Shaping a nanobody against a DUF2225 protein

The surface this nanobody covers is mostly helical and lies toward the C-terminal end of a DUF2225 domain-containing protein from Peribacillus. It mixes exposed hydrophobic side chains with charged and polar ones.

Target sequence: MEIIMEKVSSQSIPHHFSKERSIKDAINTYMLASYCGALKKEKHIILAGICLRIAWLYRINQTKEQEERFLKFALKEYEASYSTGDFSGTQVSETKILYLAGDISRRIGNEKAAIKYFSLVFERQKNAREASIIQMARDRFQELKQKHETSHPMLLH

Starting nanobody: QVQLVESGGGLVQPRGSLRLSCAASGFTIKGSLMSWYRQAPGKEREMVSTIYDGLDFTNYSDSVKGRFTISRDNAKNTVYLHMNSLKPEDTAVYYCNAILKRNDPWGQGTQVTVSS

Predicted starting complex, target first:
């Protein structure tokens, strides 16, 4: 598991000519890491990161259905990490988890969940060390707000 | 000149009620995410309630759920916090907050004191 994850983290994808095969190889490697992690009952925060990386690989390979599937898996694992606290001692903060949960919810179309998670990020707005995460959440919220304003607000009641 | 002005605080007996108001100027509260926070002496500021009308969204902290209600009046550009069944633990300065594109303005606060 850790060796596989370390390998993919440092791997550069040859871009000029075998990019599609390299993406498929990366997907297969991360899928194996997800499977081995599940067998070892790995931390939710680790499984969340693996699932999010798989979703990203499917996005660049233009496989929208699989991207959305793995975004949903990642969201479940981030939510489990938040509730259990298993991110403690990692380089991933609670605020980052809340932001990622909000951003994933927005991307899969669950806008109420996105607002809920972003509001939890905003509760931490006095934490200067996390100002960039809070700004990212503000930016994503403004995108949702603009969408609601252009989709005929009178019909939303 | 974005501004938020809270009012309606005061001294109230336990189990009493108050209505706080947050009047906004320089931006429109319709379509904005508006929140009430409070800060008790010696404590960190904490979220009390949040409202966003784009999705008919409201949220409450566990400590006030069922007792407090957030609402808005877009015509008056004002957000309200209806506080019922007040407890001494609700004693705090109450602040209004908005999340805008580049900033998150705060009001000066209004004191709520629940005598024991």
């Amino acid at each position: 598991m850790e060796i596989i994850m370390e390998k993919v983290s440092s791997q550069s994808i040859p871009h000029h000519f075998s990019k599609e095969r390299s993406i498929k190889d990366a997907i297969n490697t991360y899928m194996l890491a997800s499977y081995c992690g599940a067998l070892k009952k790995e931390k939710h925060i680790i499984l969340a990161g693996i699932c999010l990386r798989i979703a990203w690989l499917y996005r660049i390979n233009q496989t929208k259905e699989q991207e959305e599937r793995f975004l949903k898996f990642a969201l479940k694992e981030y939510e489990a990490s938040y509730s259990t606290g298993d991110f403690s001692g990692t380089q991933v903060s609670e605020t980052k988890i809340l932001y990622l949960a909000g951003d994933i919810s927005r991307r899969i179309g669950n806008e109420k969940a996105a607002i809920k998670y972003f509001s939890l990020v905003f509760e931490r707005q006095k934490n200067a060390r996390e100002a960039s995460i809070i700004q990212m959440a503000r930016d994503r919220f403004q995108e949702l707000k603009q969408k609601h304003e252009t989709s005929h607000p009178m019909l939303l009641h | 000149q974005v501004q938020l002005v809270e009012s309606g605080g005061g001294l109230v007996q336990p189990r009493g009620s108050l209505r706080l108001s947050c009047a906004a100027s320089g931006f429109t509260i319709k379509g904005s995410l508006m929140s009430w926070y409070r800060q008790a002496p010696g404590k960190e500021r904490e979220m009390v309630s949040t409202i966003y009308d784009g999705l008919d969204f409201t949220n409450y902290s566990d400590s006030v759920k069922g007792r407090f209600t957030i609402s808005r009046d877009n015509a008056k550009n004002t957000v309200y916090l209806h506080m019922n069944s007040l407890k001494p633990e609700d004693t705090a300065v109450y602040y209004c907050n908005a999340i805008l594109k580049r900033n998150d303005p705060w009001g000066q606060g209004t004191q709520v004191t629940v005598s024991s």

Numbering runs sequentially along each chain and follows no antibody scheme. All structures and binding outcomes here are computed, and none has been tested by experiment.

At the start, the nanobody's CDR2 lies against target I115 and its neighbours, while CDR3 meets target F122, R138 and Q142. The framework reaches target E123, Q125 and K126. Each candidate is made from and compared with the parent sequence, meaning the best design so far.

What does R102N do in CDR3?

Result: Predicted binding is about the same, so the parent sequence stays. The arginine only grazes target R138, and the asparagine has no lasting contact. Removing this positive charge seems to matter little.

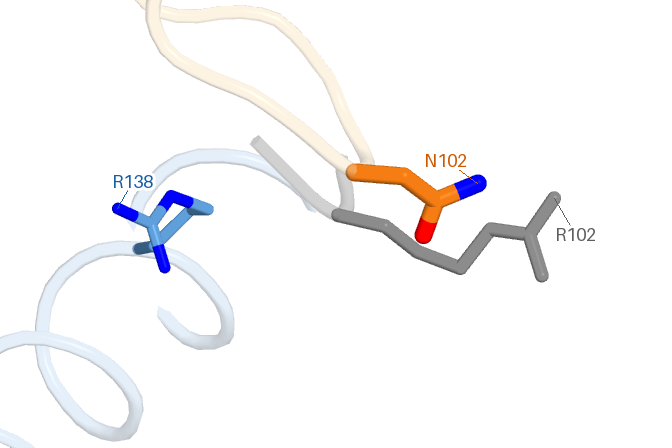
R102N near target R138, with the old side chain gray, the new one orange and target residues blue. Dashes in these pictures mark polar contacts in a single prediction; the text follows the consensus of the predictions, so the two can differ.

How does N97L, at the base of CDR3, fare?

Result: The modelled interface deteriorates sharply, and the mutation is dropped. The asparagine lightly touches target Q125, whereas the leucine variant cannot be placed reliably on the target. So faint a contact hardly explains the loss, though a polar side chain may be needed here.

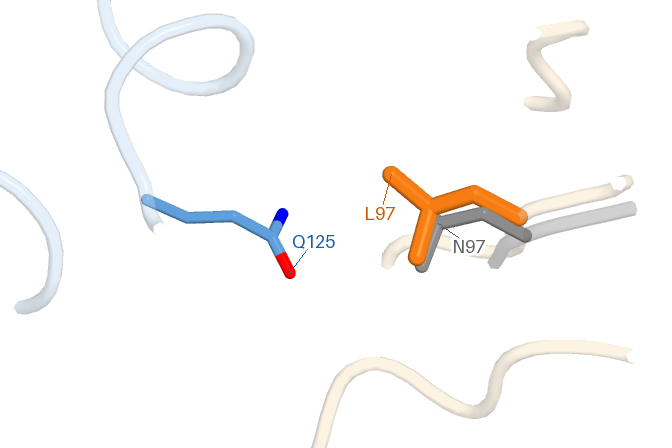
N97L beside target Q125.

What comes of pairing L55V in CDR2 with K101A in CDR3?

Result: This candidate is predicted to bind better and becomes the parent sequence. Valine keeps the leucine's contacts with target E111 and K112 but no longer reaches I115 or H148. Alanine rests against target Q142, as the lysine did. Shorter side chains may fit more easily, or losing a positive charge near target R138 may help, but neither mutation can be credited alone.

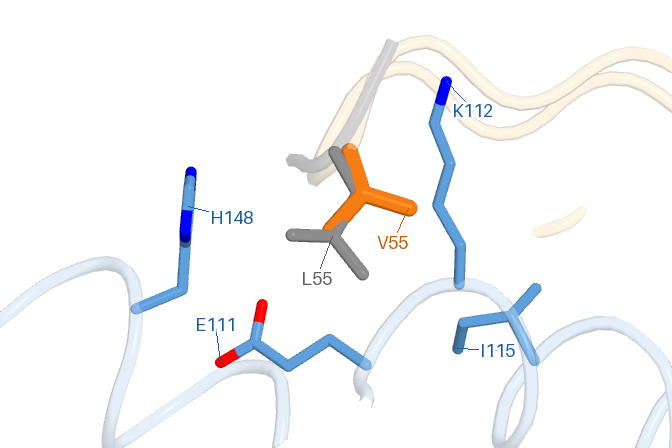
L55V among target E111, K112, I115 and H148.

What happens with I99M in CDR3?

Result: The modelled interface deteriorates, so isoleucine stays. Methionine keeps the contact with target F122 and extends to R138 and F141, while binder A101 loses touch with target Q142. The longer chain may gain its reach at the cost of shifting the loop.

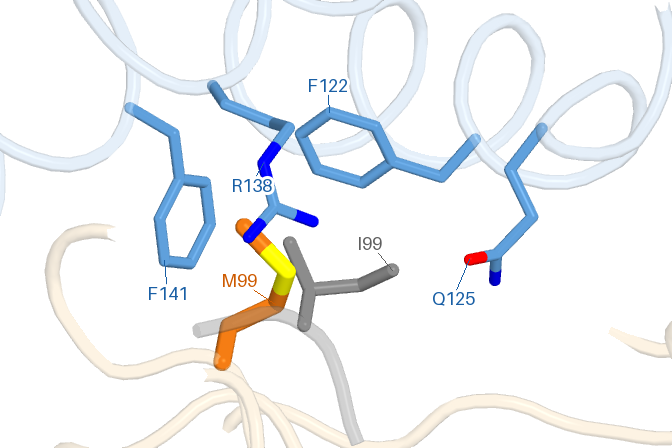
I99M with target F122, Q125, R138 and F141.

How do S32D in CDR1 and A101Y in CDR3 work together?

Result: The pair is predicted to bind far worse and is discarded. In the parent sequence, S32 brushes target K145 and A101 sits against target Q142. The variant has no dependable docking position, so the new charge, the bulky ring or both could be responsible.

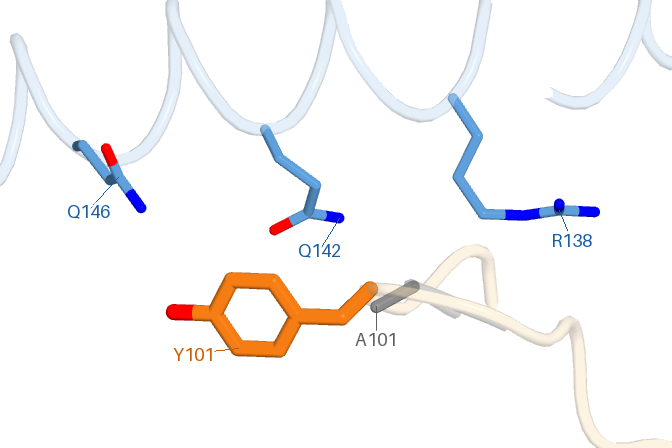
A101Y near target R138, Q142 and Q146.

What is the effect of I99L?

Result: Predicted binding is much worse, and the parent sequence stands. Isoleucine lies against target F122, but with leucine no credible complex emerges. The two are equal in size and similarly hydrophobic, which suggests that the position of the branch matters, either for packing or for the shape of CDR3.

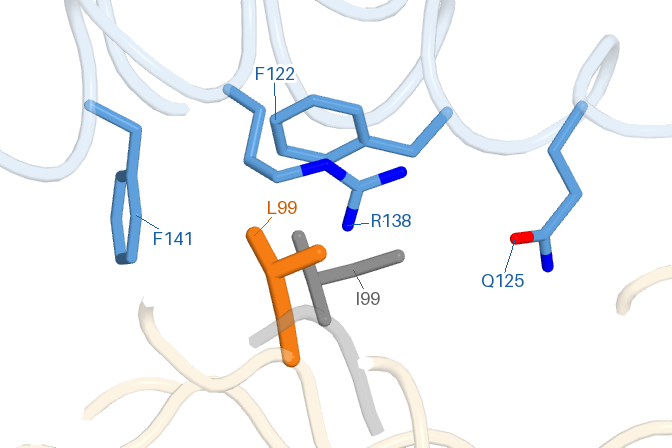
I99L with target F122, Q125, R138 and F141.

What does G31K bring to CDR1?

Result: The candidate is predicted to bind worse and is set aside. Glycine's backbone hydrogen bond to target K145 gives way to a glancing contact, although the backbone of binder L100 gains a hydrogen bond to target R138. Placing one lysine beside another may be electrostatically unfavorable.

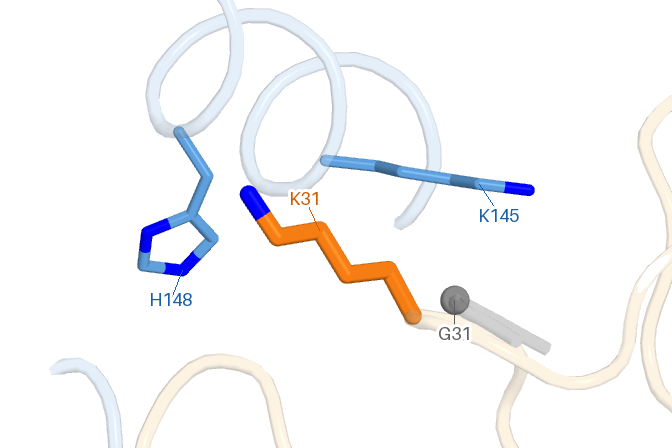
G31K beside target K145 and H148.

What follows from Y52L in CDR2 together with I99E?

Result: The modelled interface deteriorates severely, and neither mutation is kept. In the parent sequence, Y52 covers target I115 and F141, and I99 meets target F122. The variant's placement is too uncertain to read contacts from. Losing an aromatic ring and putting a charge against a hydrophobic patch are both plausible causes.

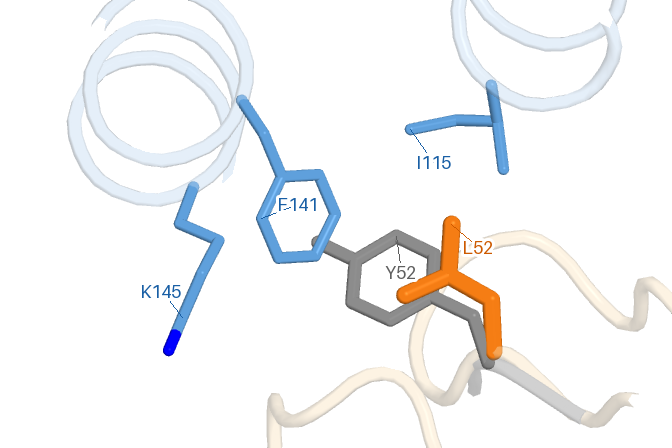
Y52L near target I115, F141 and K145, with the variant laid onto the earlier design's pose.

How does D104S play out in CDR3?

Result: The modelled interface improves, making this the new parent sequence. Aspartate rests against target Q125 and forms a salt bridge with R138, while serine hydrogen-bonds to both. A small hydroxyl side chain may fit between them better and cost less to strip of water than a carboxylate.

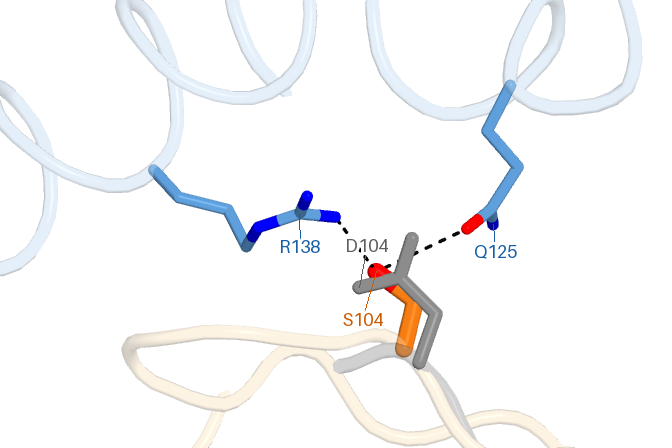
D104S with target Q125 and R138.

What does I99M do now that S104 is in place?

Result: It is again predicted to bind worse and is not adopted. Isoleucine now touches target F122 and R138, and so does methionine. The contacts do not explain the difference, though methionine's greater flexibility could be a cost.

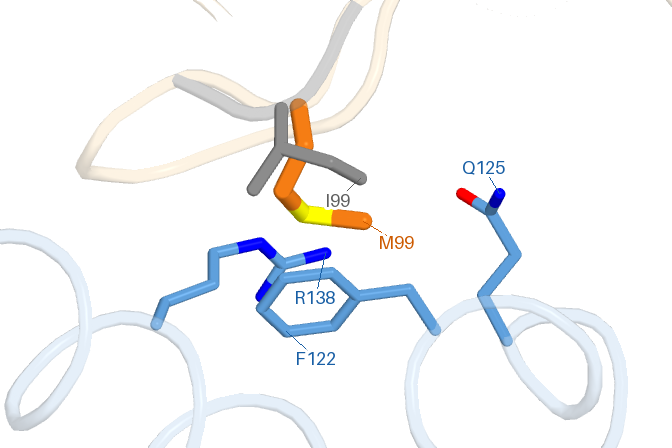
I99M with target F122, Q125 and R138.

What about G31L in CDR1?

Result: Predicted binding is better, and L31 joins the parent sequence. Leucine preserves the backbone hydrogen bond to target K145 and adds side-chain contact with K145, H148 and E149. It probably benefits from covering the nonpolar parts of these residues without bringing a charge, as lysine did.

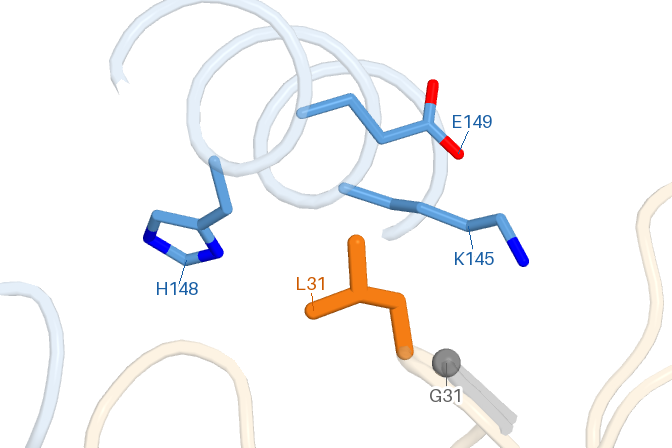
G31L against target K145, H148 and E149.

How does the interface respond to I99Y?

Result: The modelled interface deteriorates, so I99 is retained. Tyrosine still meets target F122 but trades R138 for Q125, and binder L33 gains contact with target S119. Meanwhile binder Y37 leaves target E123, and hydrogen bonds are lost from binder N97 to target Q125 and from the binder A101 backbone to target Q135. The large ring appears to unsettle its surroundings.

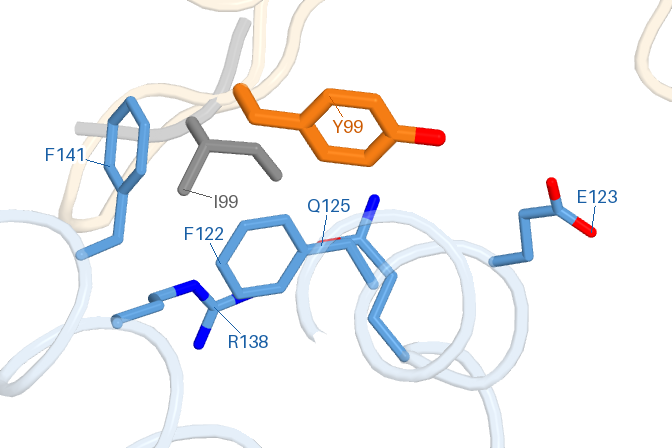
I99Y among target F122, E123, Q125, R138 and F141.

What does R102K do?

Result: The modelled interface is essentially unchanged, and R102 remains. Arginine and lysine both merely skim target Q135 and R138. Together with the asparagine result, this suggests that the side chain contributes little.

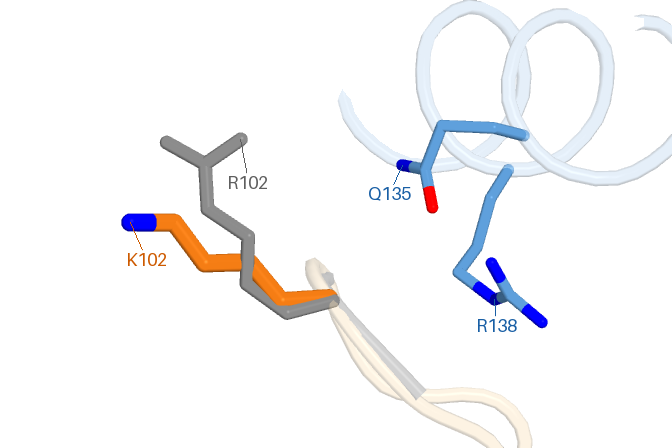
R102K near target Q135 and R138.

What is the outcome of combining L31D with A101Y?

Result: This candidate is predicted to bind much worse and is rejected. Aspartate keeps the backbone hydrogen bond to target K145 but loses leucine's packing against K145, H148 and E149. Tyrosine, like alanine, touches target Q142 and bonds through its backbone to Q135. The lost packing is a plausible cause, but A101Y appears in both this and an earlier failed pair, so it cannot be cleared.

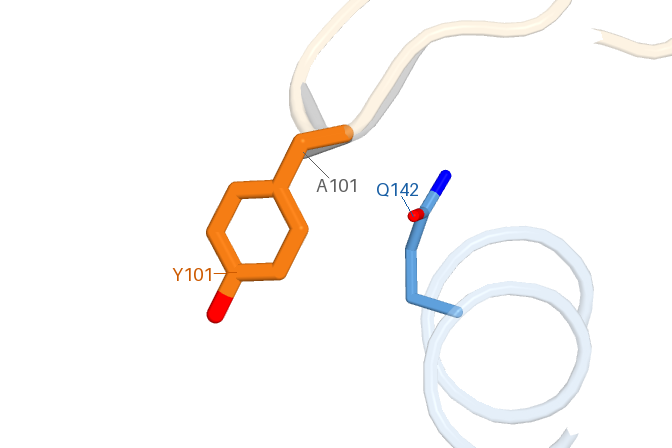
A101Y beside target Q142.

How does D56V fare in CDR2?

Result: Predicted binding holds level, and the parent sequence is kept. Aspartate has only a marginal contact with target K112, while the valine backbone hydrogen-bonds to it. The new bond may simply offset the loss of a weak charge attraction.

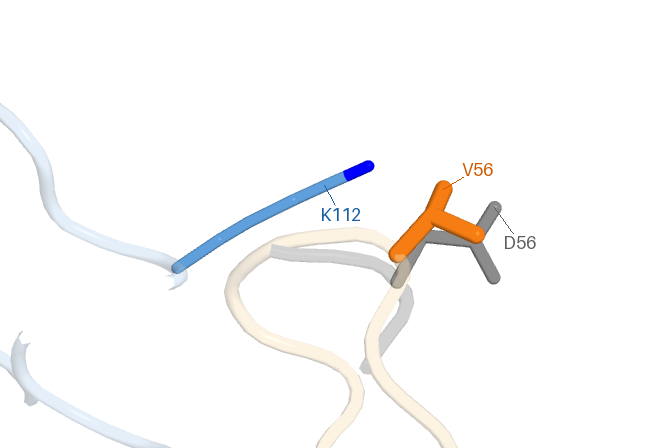
D56V beside target K112.

The best design overall carries G31L/L55V/K101A/D104S. It is predicted to bind far better than the starting nanobody, and its interface is modelled with confidence.

Final nanobody: QVQLVESGGGLVQPRGSLRLSCAASGFTIKLSLMSWYRQAPGKEREMVSTIYDGVDFTNYSDSVKGRFTISRDNAKNTVYLHMNSLKPEDTAVYYCNAILARNSPWGQGTQVTVSS

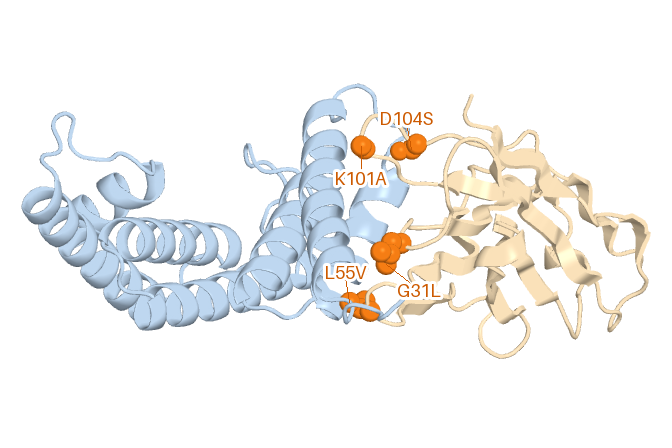
The final complex, with the target pale blue, the binder pale orange and side chains that differ from the start as orange spheres.

What does this target want from a binder?

The predictions favor hydrophobic cover for target I115, F122 and F141, supplied by binder L33, Y52, F57 and I99. Position 99 is demanding, with isoleucine outperforming leucine, methionine and tyrosine. At binder position 31, they favor a nonpolar side chain that lies along target K145, H148 and E149 while keeping the backbone hydrogen bond.

Around target Q125 and R138, the models prefer small, neutral hydrogen-bonding side chains, N97 and S104, even at the price of a salt bridge. The compact V55 and A101 are favored as a pair. Binder Y37 and M47 against target E123, E44 paired with target K126, and W106 against target Q125 complete the interface, though none of them is varied here.

Binder positions 56 and 102 tolerate the substitutions tried. The predictions argue against lysine at 31, leucine at 97 and replacing I99. They also disfavor S32D/A101Y, L31D/A101Y and Y52L/I99E, without showing how much each mutation in those pairs contributes.